# A nanobody against ribosomal protein bL21c, variant by variant

Our target is bL21c, a protein of the large ribosomal subunit from the alga Guillardia theta. The site we are looking at consists mostly of beta strands, with hydrophobic side chains among polar and charged ones.

Here is the target: MKYAIIEASGKQFWVEPGRFYDFNSLNVEPGDKIALTRVLLINDNGNITVGKPCLDNVKVEATVLGHLRGQKVTVYKMQPKKKTRKKQGHRTNLTRLLIDNIIN

And here is the starting nanobody: ELQLVESGGGLVQAGGSLTVSCAASGRTFGIVIWGWSRQAPGKERELVAGIHRGVSKLYADTVKGRFTISRDNAKNTLYLQMNSLKPEDTAMYYCAAIELKGANSGKEYWGQGTQVTVSG

Predicted structure:
Amino acid sequence: MKYAIIEASGKQFWVEPGRFYDFNSLNVEPGDKIALTRVLLINDNGNITVGKPCLDNVKVEATVLGHLRGQKVTVYKMQPKKKTRKKQGHRTNLTRLLIDNIIN
Amino acid sequence: ELQLVESGGGLVQAGGSLTVSCAASGRTFGIVIWGWSRQAPGKERELVAGIHRGVSKLYADTVKGRFTISRDNAKNTLYLQMNSLKPEDTAMYYCAAIELKGANSGKEYWGQGTQVTVSG
């Protein structure tokens, strides 16, 4: 089993090659190839290396699959004798990354 | 030597709940990850949930919001509370731990697994 623990935007992710994960929004485009370099731990088929806090010579290669924007349902409250318009969006801005490889 | 023993597996209806446990014995200091993996018939083993450095809880996206990992330090026991179970959660659930050895090397320990079967 090959996996890594990475850190991005103050969060930790337990990642495996061939799976996708949703990260805080990144300034990247779908199809881009990027590297995640804050790697805290790797397991390479039982060969486990632990960072202090990060491993210097390890990177996680990923492909940008796209951005996720939660669709907010806009709710208009009916109030007597006035039109209330409150457009309030709380959407989680995420970038979905496919983890291609853990390079150590 | 660290030893891990899982328990609490069984048969449960879809939508139901189950708690599996992993008791650690022997030497338990120096654990950097303590967690759960699972293997369904004909599938590769996958990570489910873990605790990194005793504080950071990590979940696979397929179980996020439904499963809760916790640790009882007094009993040296790791728990996985599984709610809203689905047939695709049917698997052998393995407890695993990574112990820090030396400066930055880890050694992995595995239990023998406990079967969880979700019917319906």
């Amino acid at each position: 089993m090959k996996y890594a623990i990475i850190e991005a935007s103050g969060k930790q992710f337990w990642v495996e090659p061939g799976r996708f994960y949703d990260f805080n929004s990144l300034n990247v485009e779908p199809g881009d190839k990027i590297a995640l370099t804050r790697v805290l731990l790797i397991n390479d088929n039982g060969n486990i290396t632990v960072g202090k806090p990060c491993l210097d010579n390890v990177k996680v290669e990923a492909t940008v699959l796209g951005h996720l924007r939660g669709q907010k349902v806009t709710v208009y409250k009916m109030q007597p004798k006035k039109k209330t318009r409150k457009k309030q969006g709380h959407r989680t801005n995420l970038t979905r990354l496919l983890i291609d490889n853990i390079i150590n | 030597e660290l030893q891990l023993v899982e328990s609490g597996g069984g048969l449960v209806q879809a939508g139901g709940s189950l708690t599996v446990s992993c008791a650690a014995s022997g030497r338990t200091f120096g654990i950097v990850i303590w967690g759960w993996s699972r293997q369904a018939p004909g599938k590769e083993r996958e990570l489910v949930a873990g605790i990194h450095r005793g504080v950071s809880k990590l979940y696979a996206d397929t179980v996020k919001g439904r499963f809760t990992i916790s640790r009882d330090n007094a009993k040296n026991t790791l728990y996985l509370q599984m709610n809203s179970l689905k047939p695709e959660d049917t698997a052998m659930y393995y407890c695993a731990a990574i112990e820090l050895k030396g400066a930055n090397s880890g050694k992995e320990y595995w239990g023998q697994g406990t079967q969880v079967t979700v019917s319906g």

Every structure and outcome you will meet is a model's prediction, and none comes from an experiment. Numbering runs sequentially along each chain, without an antibody scheme. Substitutions are always in the binder, and each variant is built on the running best and compared with it.

## 1. Ser56Leu

We begin in CDR2, where Ser56 hydrogen-bonds to the target's Gln12. With leucine there, computed binding is essentially unchanged. Leucine rests against the same glutamine, so packing may compensate for the lost bond. We keep the starting design.

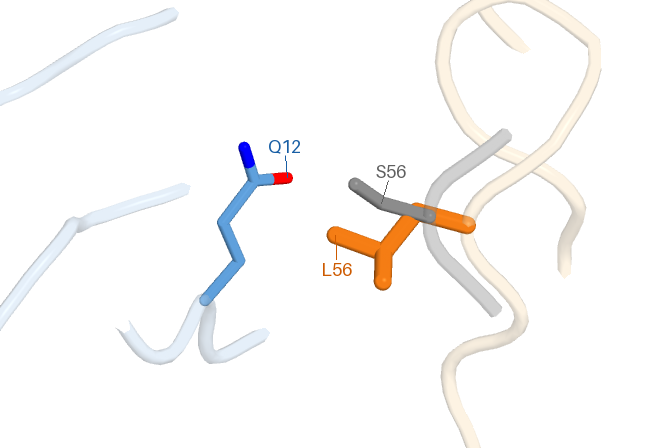
Ser56Leu beside target Gln12, with the old side chain gray, the new one orange and the target blue. Throughout, dashed lines are the polar contacts of just the one model drawn; some don't hold up in repeat predictions, and the text doesn't count them.

## 2. Glu99Leu, Ala103Glu, Asn104Glu

Now to CDR3. Glu99 has no lasting contact, while Ala103 and Asn104 make backbone hydrogen bonds to target Lys52 and Val50, respectively. Computed binding goes up, and this becomes the running best.

Glu103 forms a salt bridge with Lys52, and Glu104 lies against that lysine while keeping its backbone bond. Leu99 still has no partner. Elsewhere, binder Val32 reaches target Val50, and binder Leu47 loses its backbone bond to target Glu16. Charge pairing is a plausible explanation, though the three substitutions arrive together.

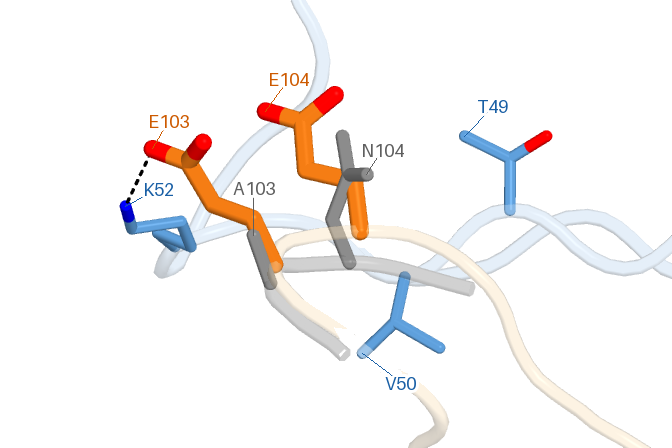
Asn104Glu and Ala103Glu with target Thr49, Val50 and Lys52.

## 3. Gly106Leu

Gly106 is hydrogen-bonded, backbone to backbone, to target Ile48. Leucine here is predicted to be severely damaging. The model cannot place the binder reliably, so we have no new contacts to read. Where two backbones run this close, a bulky side chain probably lacks room.

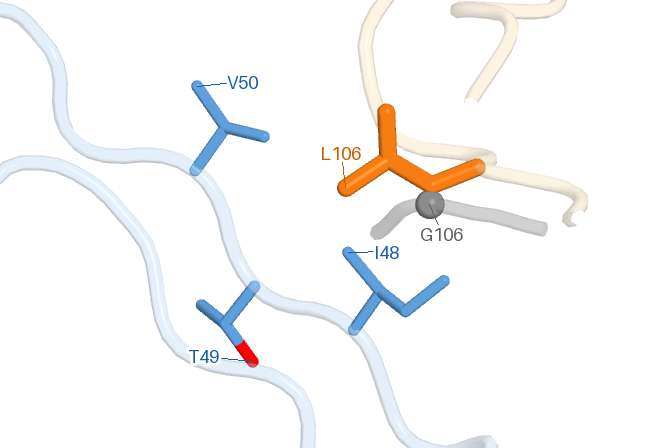
Gly106Leu with target Ile48, Thr49 and Val50.

## 4. Ile33Ala, Arg53Ser, Ser105Thr, Gly106Ala

Ile33, in CDR1, sits against target Ile5 and Leu41, and Arg53, in CDR2, hydrogen-bonds to the backbone of target Gly51. Ser105 grazes target Ile48 and Val50, next to Gly106's backbone bond. Computed binding drops sharply, leaving no dependable arrangement. Shortening residues 33 and 53 could remove two supports, but we cannot apportion the blame.

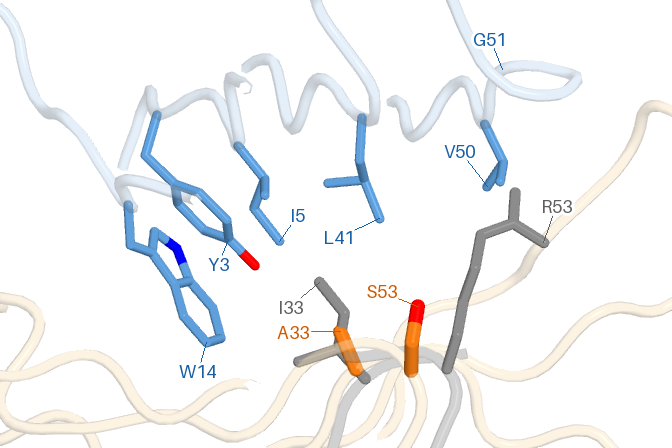
Ile33Ala and Arg53Ser with target Ile5, Leu41 and Gly51.

## 5. Val32Trp, Leu100Tyr, Glu104Gln

Val32 and Leu100 both touch target Val50, while Glu104 bonds to its backbone and touches target Lys52. The variant is predicted to bind far worse, and its placement is uncertain. Two aromatic side chains may crowd Val50, although the lost charge could matter too.

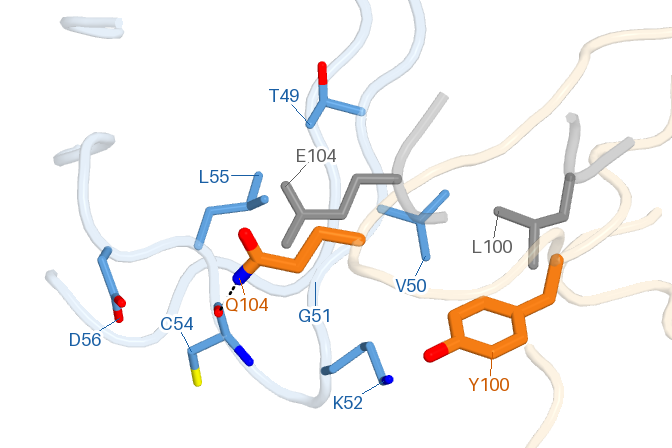
Glu104Gln and Leu100Tyr with target Val50, Gly51 and Lys52.

## 6. Arg53Trp

What happens if only Arg53, with its bond to target Gly51, is replaced? Computed binding falls steeply, and no trustworthy complex emerges. Arginine is a long, flexible hydrogen-bond donor, and a rigid indole probably cannot reach the target backbone in the same way.

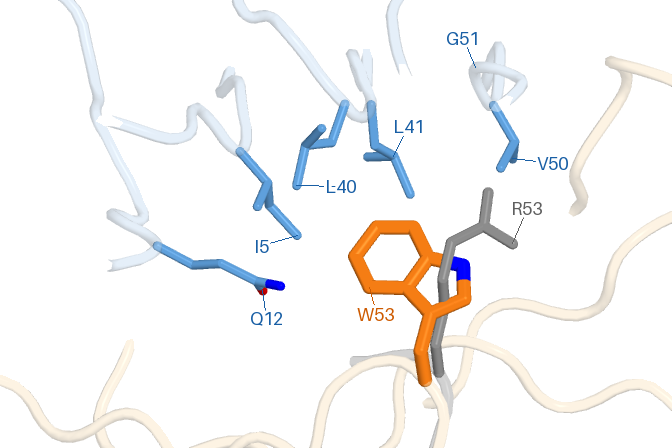
Arg53Trp with target Leu40, Val50 and Gly51.

## 7. Ile98Val

Ile98, in CDR3, contacts target Leu41 and Ile48, and valine is one carbon smaller. This substitution is predicted to be advantageous, so we carry it forward.

Val98 keeps Ile48, though both it and Ile33 let go of Leu41. In the framework, Glu46 now nestles against target Arg19, Trp110 meets target Met1, and Leu47 regains its bond to target Glu16. Perhaps the smaller side chain lets the framework settle closer.

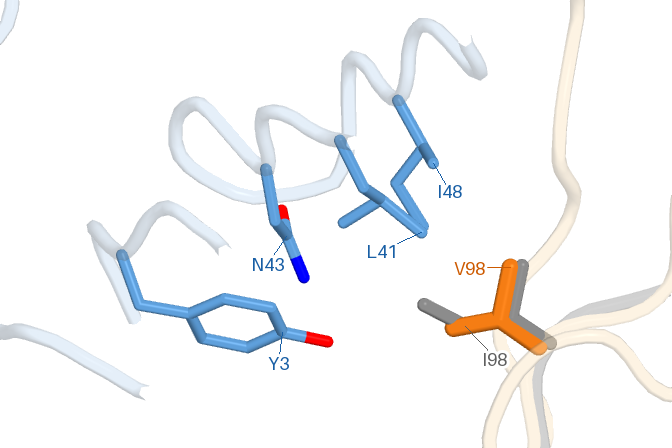
Ile98Val with target Tyr3, Leu41, Asn43 and Ile48.

## 8. Leu58Val, Gly106Ala, Glu108Arg

Leu58, in CDR2, covers target Ile5, Gln12 and Trp14. Gly106 bonds to target Ile48, which Glu108 touches while hydrogen-bonding to target Asn43. Predicted binding is much worse, with no reliable docking. The shorter reach at 58, the added methyl at 106 and the charge reversal at 108 are all candidates.

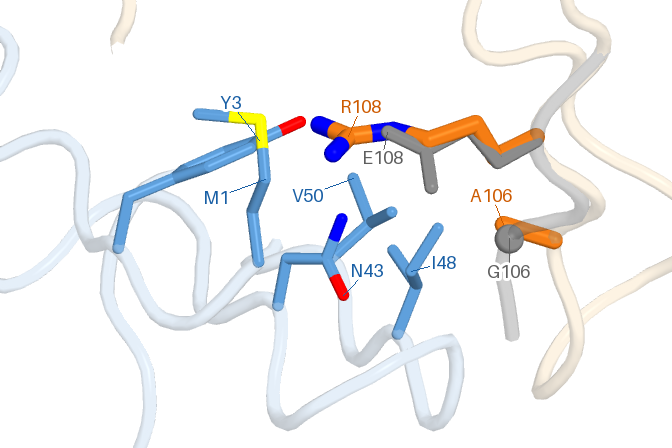
Glu108Arg and Gly106Ala, laid onto the earlier design's pose, with target Asn43 and Ile48.

## 9. Gly50Leu, Ser56Thr, Glu104Asp, Lys107Leu

Gly50 and Lys107 only brush target Trp14 and Ile48, respectively. Ser56 bonds to target Gln12, and Glu104 engages target Val50 and Lys52. Computed binding goes down a long way.

Asp104 keeps the backbone bond but loses Lys52, Thr56 trades its bond for packing, and Leu107 makes no lasting contact. Binder Glu46 also loses its salt bridge to target Arg19. Leu50 just skims target Ile5, yet its bulk might shift the framework.

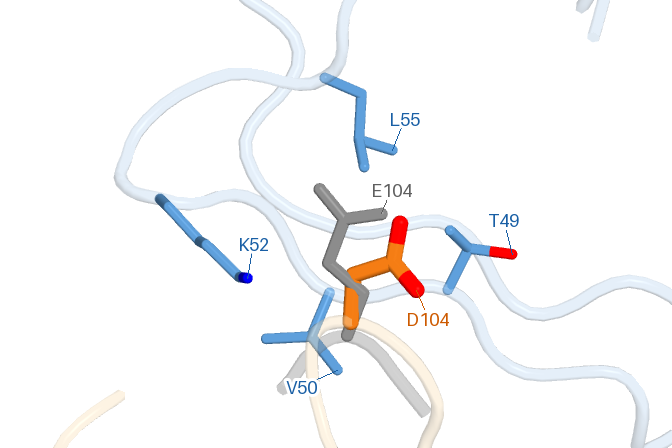
Glu104Asp with target Thr49, Val50, Lys52 and Leu55.

## 10. Ile33Val, Arg53Leu, Ser56Pro, Glu108Met

Ile33 currently touches target Ile5 and Trp14. Arg53, Ser56 and Glu108 hydrogen-bond to target Gly51, Gln12 and Asn43. The combination is predicted to be very damaging, and the binder's position is unresolved. Replacing three polar side chains with nonpolar ones likely sacrifices those bonds.

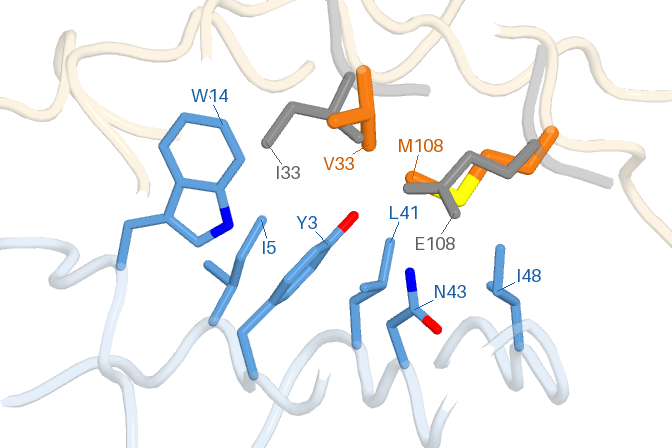
Glu108Met and Ile33Val, overlaid on the earlier design's pose, with target Ile5, Trp14 and Asn43.

## 11. Ile33Leu, Ser56Thr, Lys101Val, Ser105Asn

Again Ile33 starts against target Ile5 and Trp14, and Ser56 bonded to target Gln12. Lys101 has no regular partner, and Ser105 grazes target Ile48 and Val50. This variant is predicted to bind better and becomes the running best.

Leu33 spreads across target Tyr3, Ile5, Trp14 and Leu41. Thr56 leans on Gln12, Val101 and Asn105 contribute little or no contact, and binder Glu46 loses its packing against target Arg19. Fuller coverage of the hydrophobic patch is the likeliest reason, although Leu33 is not tested alone.

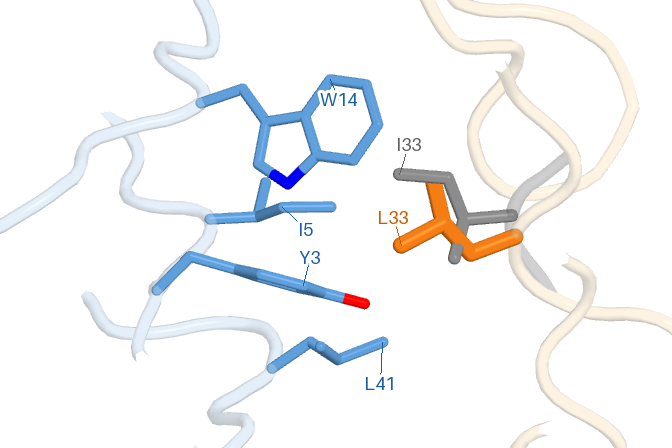
Ile33Leu with target Tyr3, Ile5, Trp14 and Leu41.

## 12. Leu33Tyr, Leu58Ile, Glu103Tyr, Gly106Phe

Leu33 and Leu58 share that patch, Glu103 pairs with target Lys52, and Gly106 bonds to target Ile48. Computed binding plunges, and the model finds no convincing fit. Phenylalanine at 106 may repeat leucine's problem there, and tyrosine cannot preserve the salt bridge.

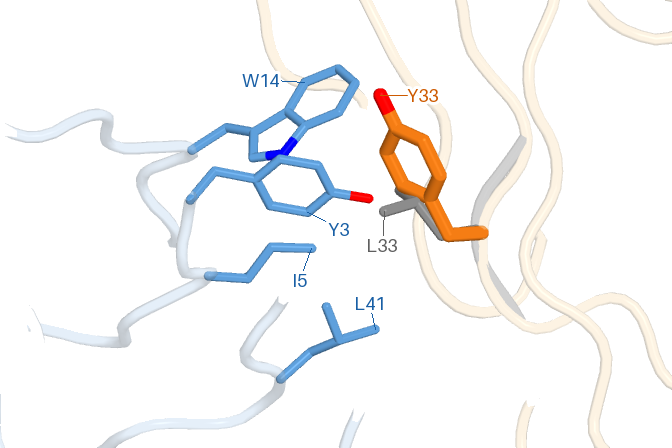
Leu33Tyr, laid onto the earlier design's pose, with target Tyr3, Ile5, Trp14 and Leu41.

## 13. Leu33Val, Glu104Arg, Asn105Thr, Glu108Leu

Leu33 fills the patch, Glu104 engages target Val50 and Lys52, Asn105 brushes target Ile48, and Glu108 bonds to target Asn43. Together these substitutions are predicted to be highly damaging.

Val33 hardly reaches the patch, Leu108 loses the Asn43 bond, and framework contacts with target Met1 and Glu16 thin out. Arg104 gains a salt bridge to target Asp56, apparently too little to offset those losses.

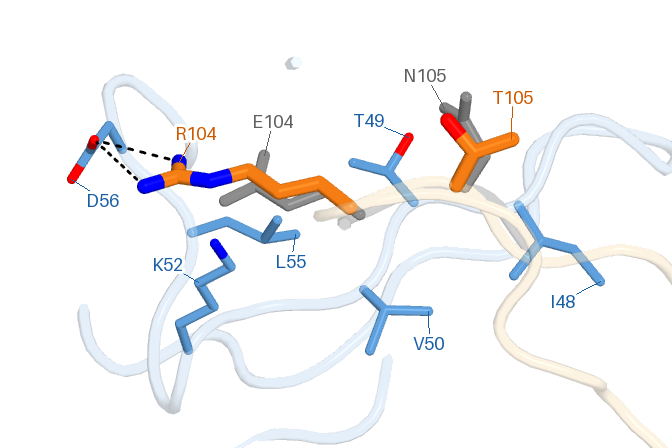
Glu104Arg and Asn105Thr with target Ile48, Val50, Lys52 and Asp56.

## 14. Val98Phe

Val98 rests against target Ile48. With phenylalanine, the nanobody is predicted to bind much worse and cannot be placed with confidence. Since valine also outranks isoleucine here, space is probably tight.

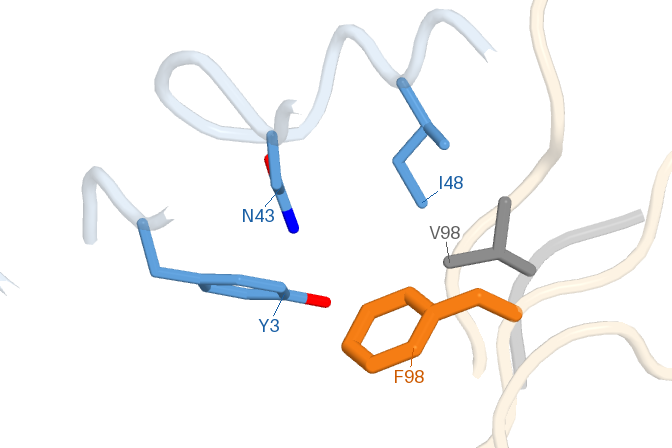
Val98Phe with target Tyr3, Asn43 and Ile48.

## 15. Leu33Gln

Here Leu33 alone changes, amid target Tyr3, Ile5, Trp14 and Leu41. Computed binding goes down heavily. Gln33 hydrogen-bonds to Tyr3 and keeps Leu41, but loses Ile5 and Trp14. Despite some new packing elsewhere, the framework's bonds to target Arg19 and Glu16 disappear. A polar amide seems a poor match for this oily surface.

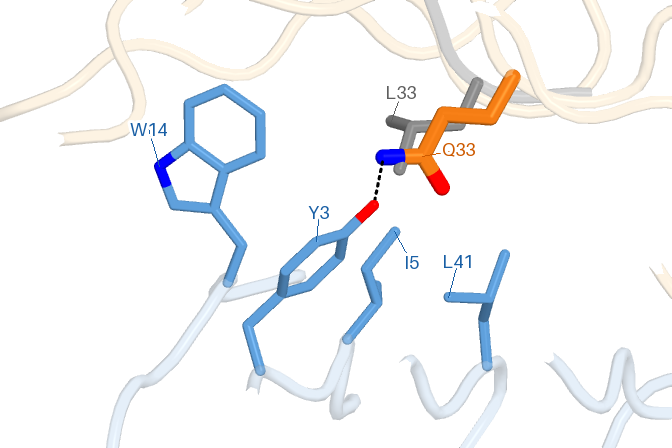
Leu33Gln with target Tyr3, Ile5, Trp14 and Leu41.

## 16. His52Phe, Glu104Thr, Gly106Ala

His52, in CDR2, touches target Ile5 and Leu40 and hydrogen-bonds to target Gln12. Glu104 and Gly106 hold the target's backbone. Computed binding goes down.

Phe52 packs more widely but loses its hydrogen bond, and binder Val32 leaves target Val50. Both backbone bonds survive, so alanine can fit at 106. The cost may lie in the missing Gln12 bond or the lost charge near target Lys52.

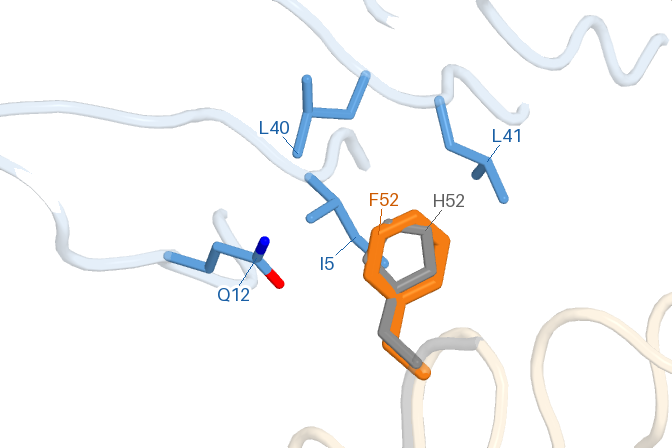
His52Phe with target Ile5, Gln12, Leu40 and Leu41.

## 17. Arg53His, Thr56Ser, Glu104Met, Lys107Arg

Arg53 bonds to target Gly51, Thr56 touches target Gln12, Glu104 meets target Val50 and Lys52, and Lys107 skims target Ile48. The variant is predicted to bind worse.

His53 has no lasting contact, and binder Val32 loses Val50. Ser56 restores the Gln12 bond, and Met104 keeps both partners. Losing arginine's reach, or glutamate's charge, could explain the decline.

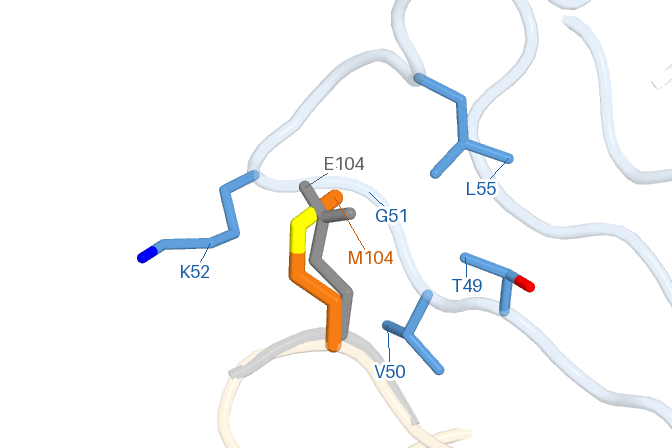
Glu104Met with target Val50, Gly51 and Lys52.

## What this target wants

The overall best is variant 11, predicted to bind far better than the start, with a confidently modelled interface. It carries Ile33Leu, Ser56Thr, Ile98Val, Glu99Leu, Lys101Val, Ala103Glu, Asn104Glu and Ser105Asn.

Here is its sequence: ELQLVESGGGLVQAGGSLTVSCAASGRTFGIVLWGWSRQAPGKERELVAGIHRGVTKLYADTVKGRFTISRDNAKNTLYLQMNSLKPEDTAMYYCAAVLLVGEENGKEYWGQGTQVTVSG

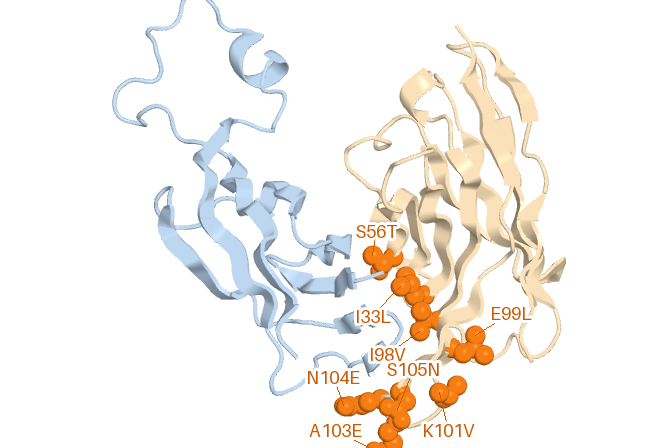
The final complex, target pale blue and binder pale orange, with side chains that differ from the start as orange spheres.

So what do the predictions favor? They favor leucines at binder positions 33 and 58 over the target's Ile5 and Trp14, and a compact valine at 98 beside target Ile48. CDR3 follows the target's backbone through residues 104 and 106, preferably with glycine at 106 and glutamates at 103 and 104 near target Lys52.

Around that core, binder His52, Arg53 and Glu108 supply hydrogen bonds, while framework Glu46 and Leu47 hold target Arg19 and Glu16. Position 56 appears permissive, accepting serine, threonine or leucine.

Many of these preferences come from grouped substitutions, so the firmest warnings are the single ones. The predictions disfavor polar glutamine at 33, tryptophan at 53, and bulky side chains such as phenylalanine at 98 or leucine at 106.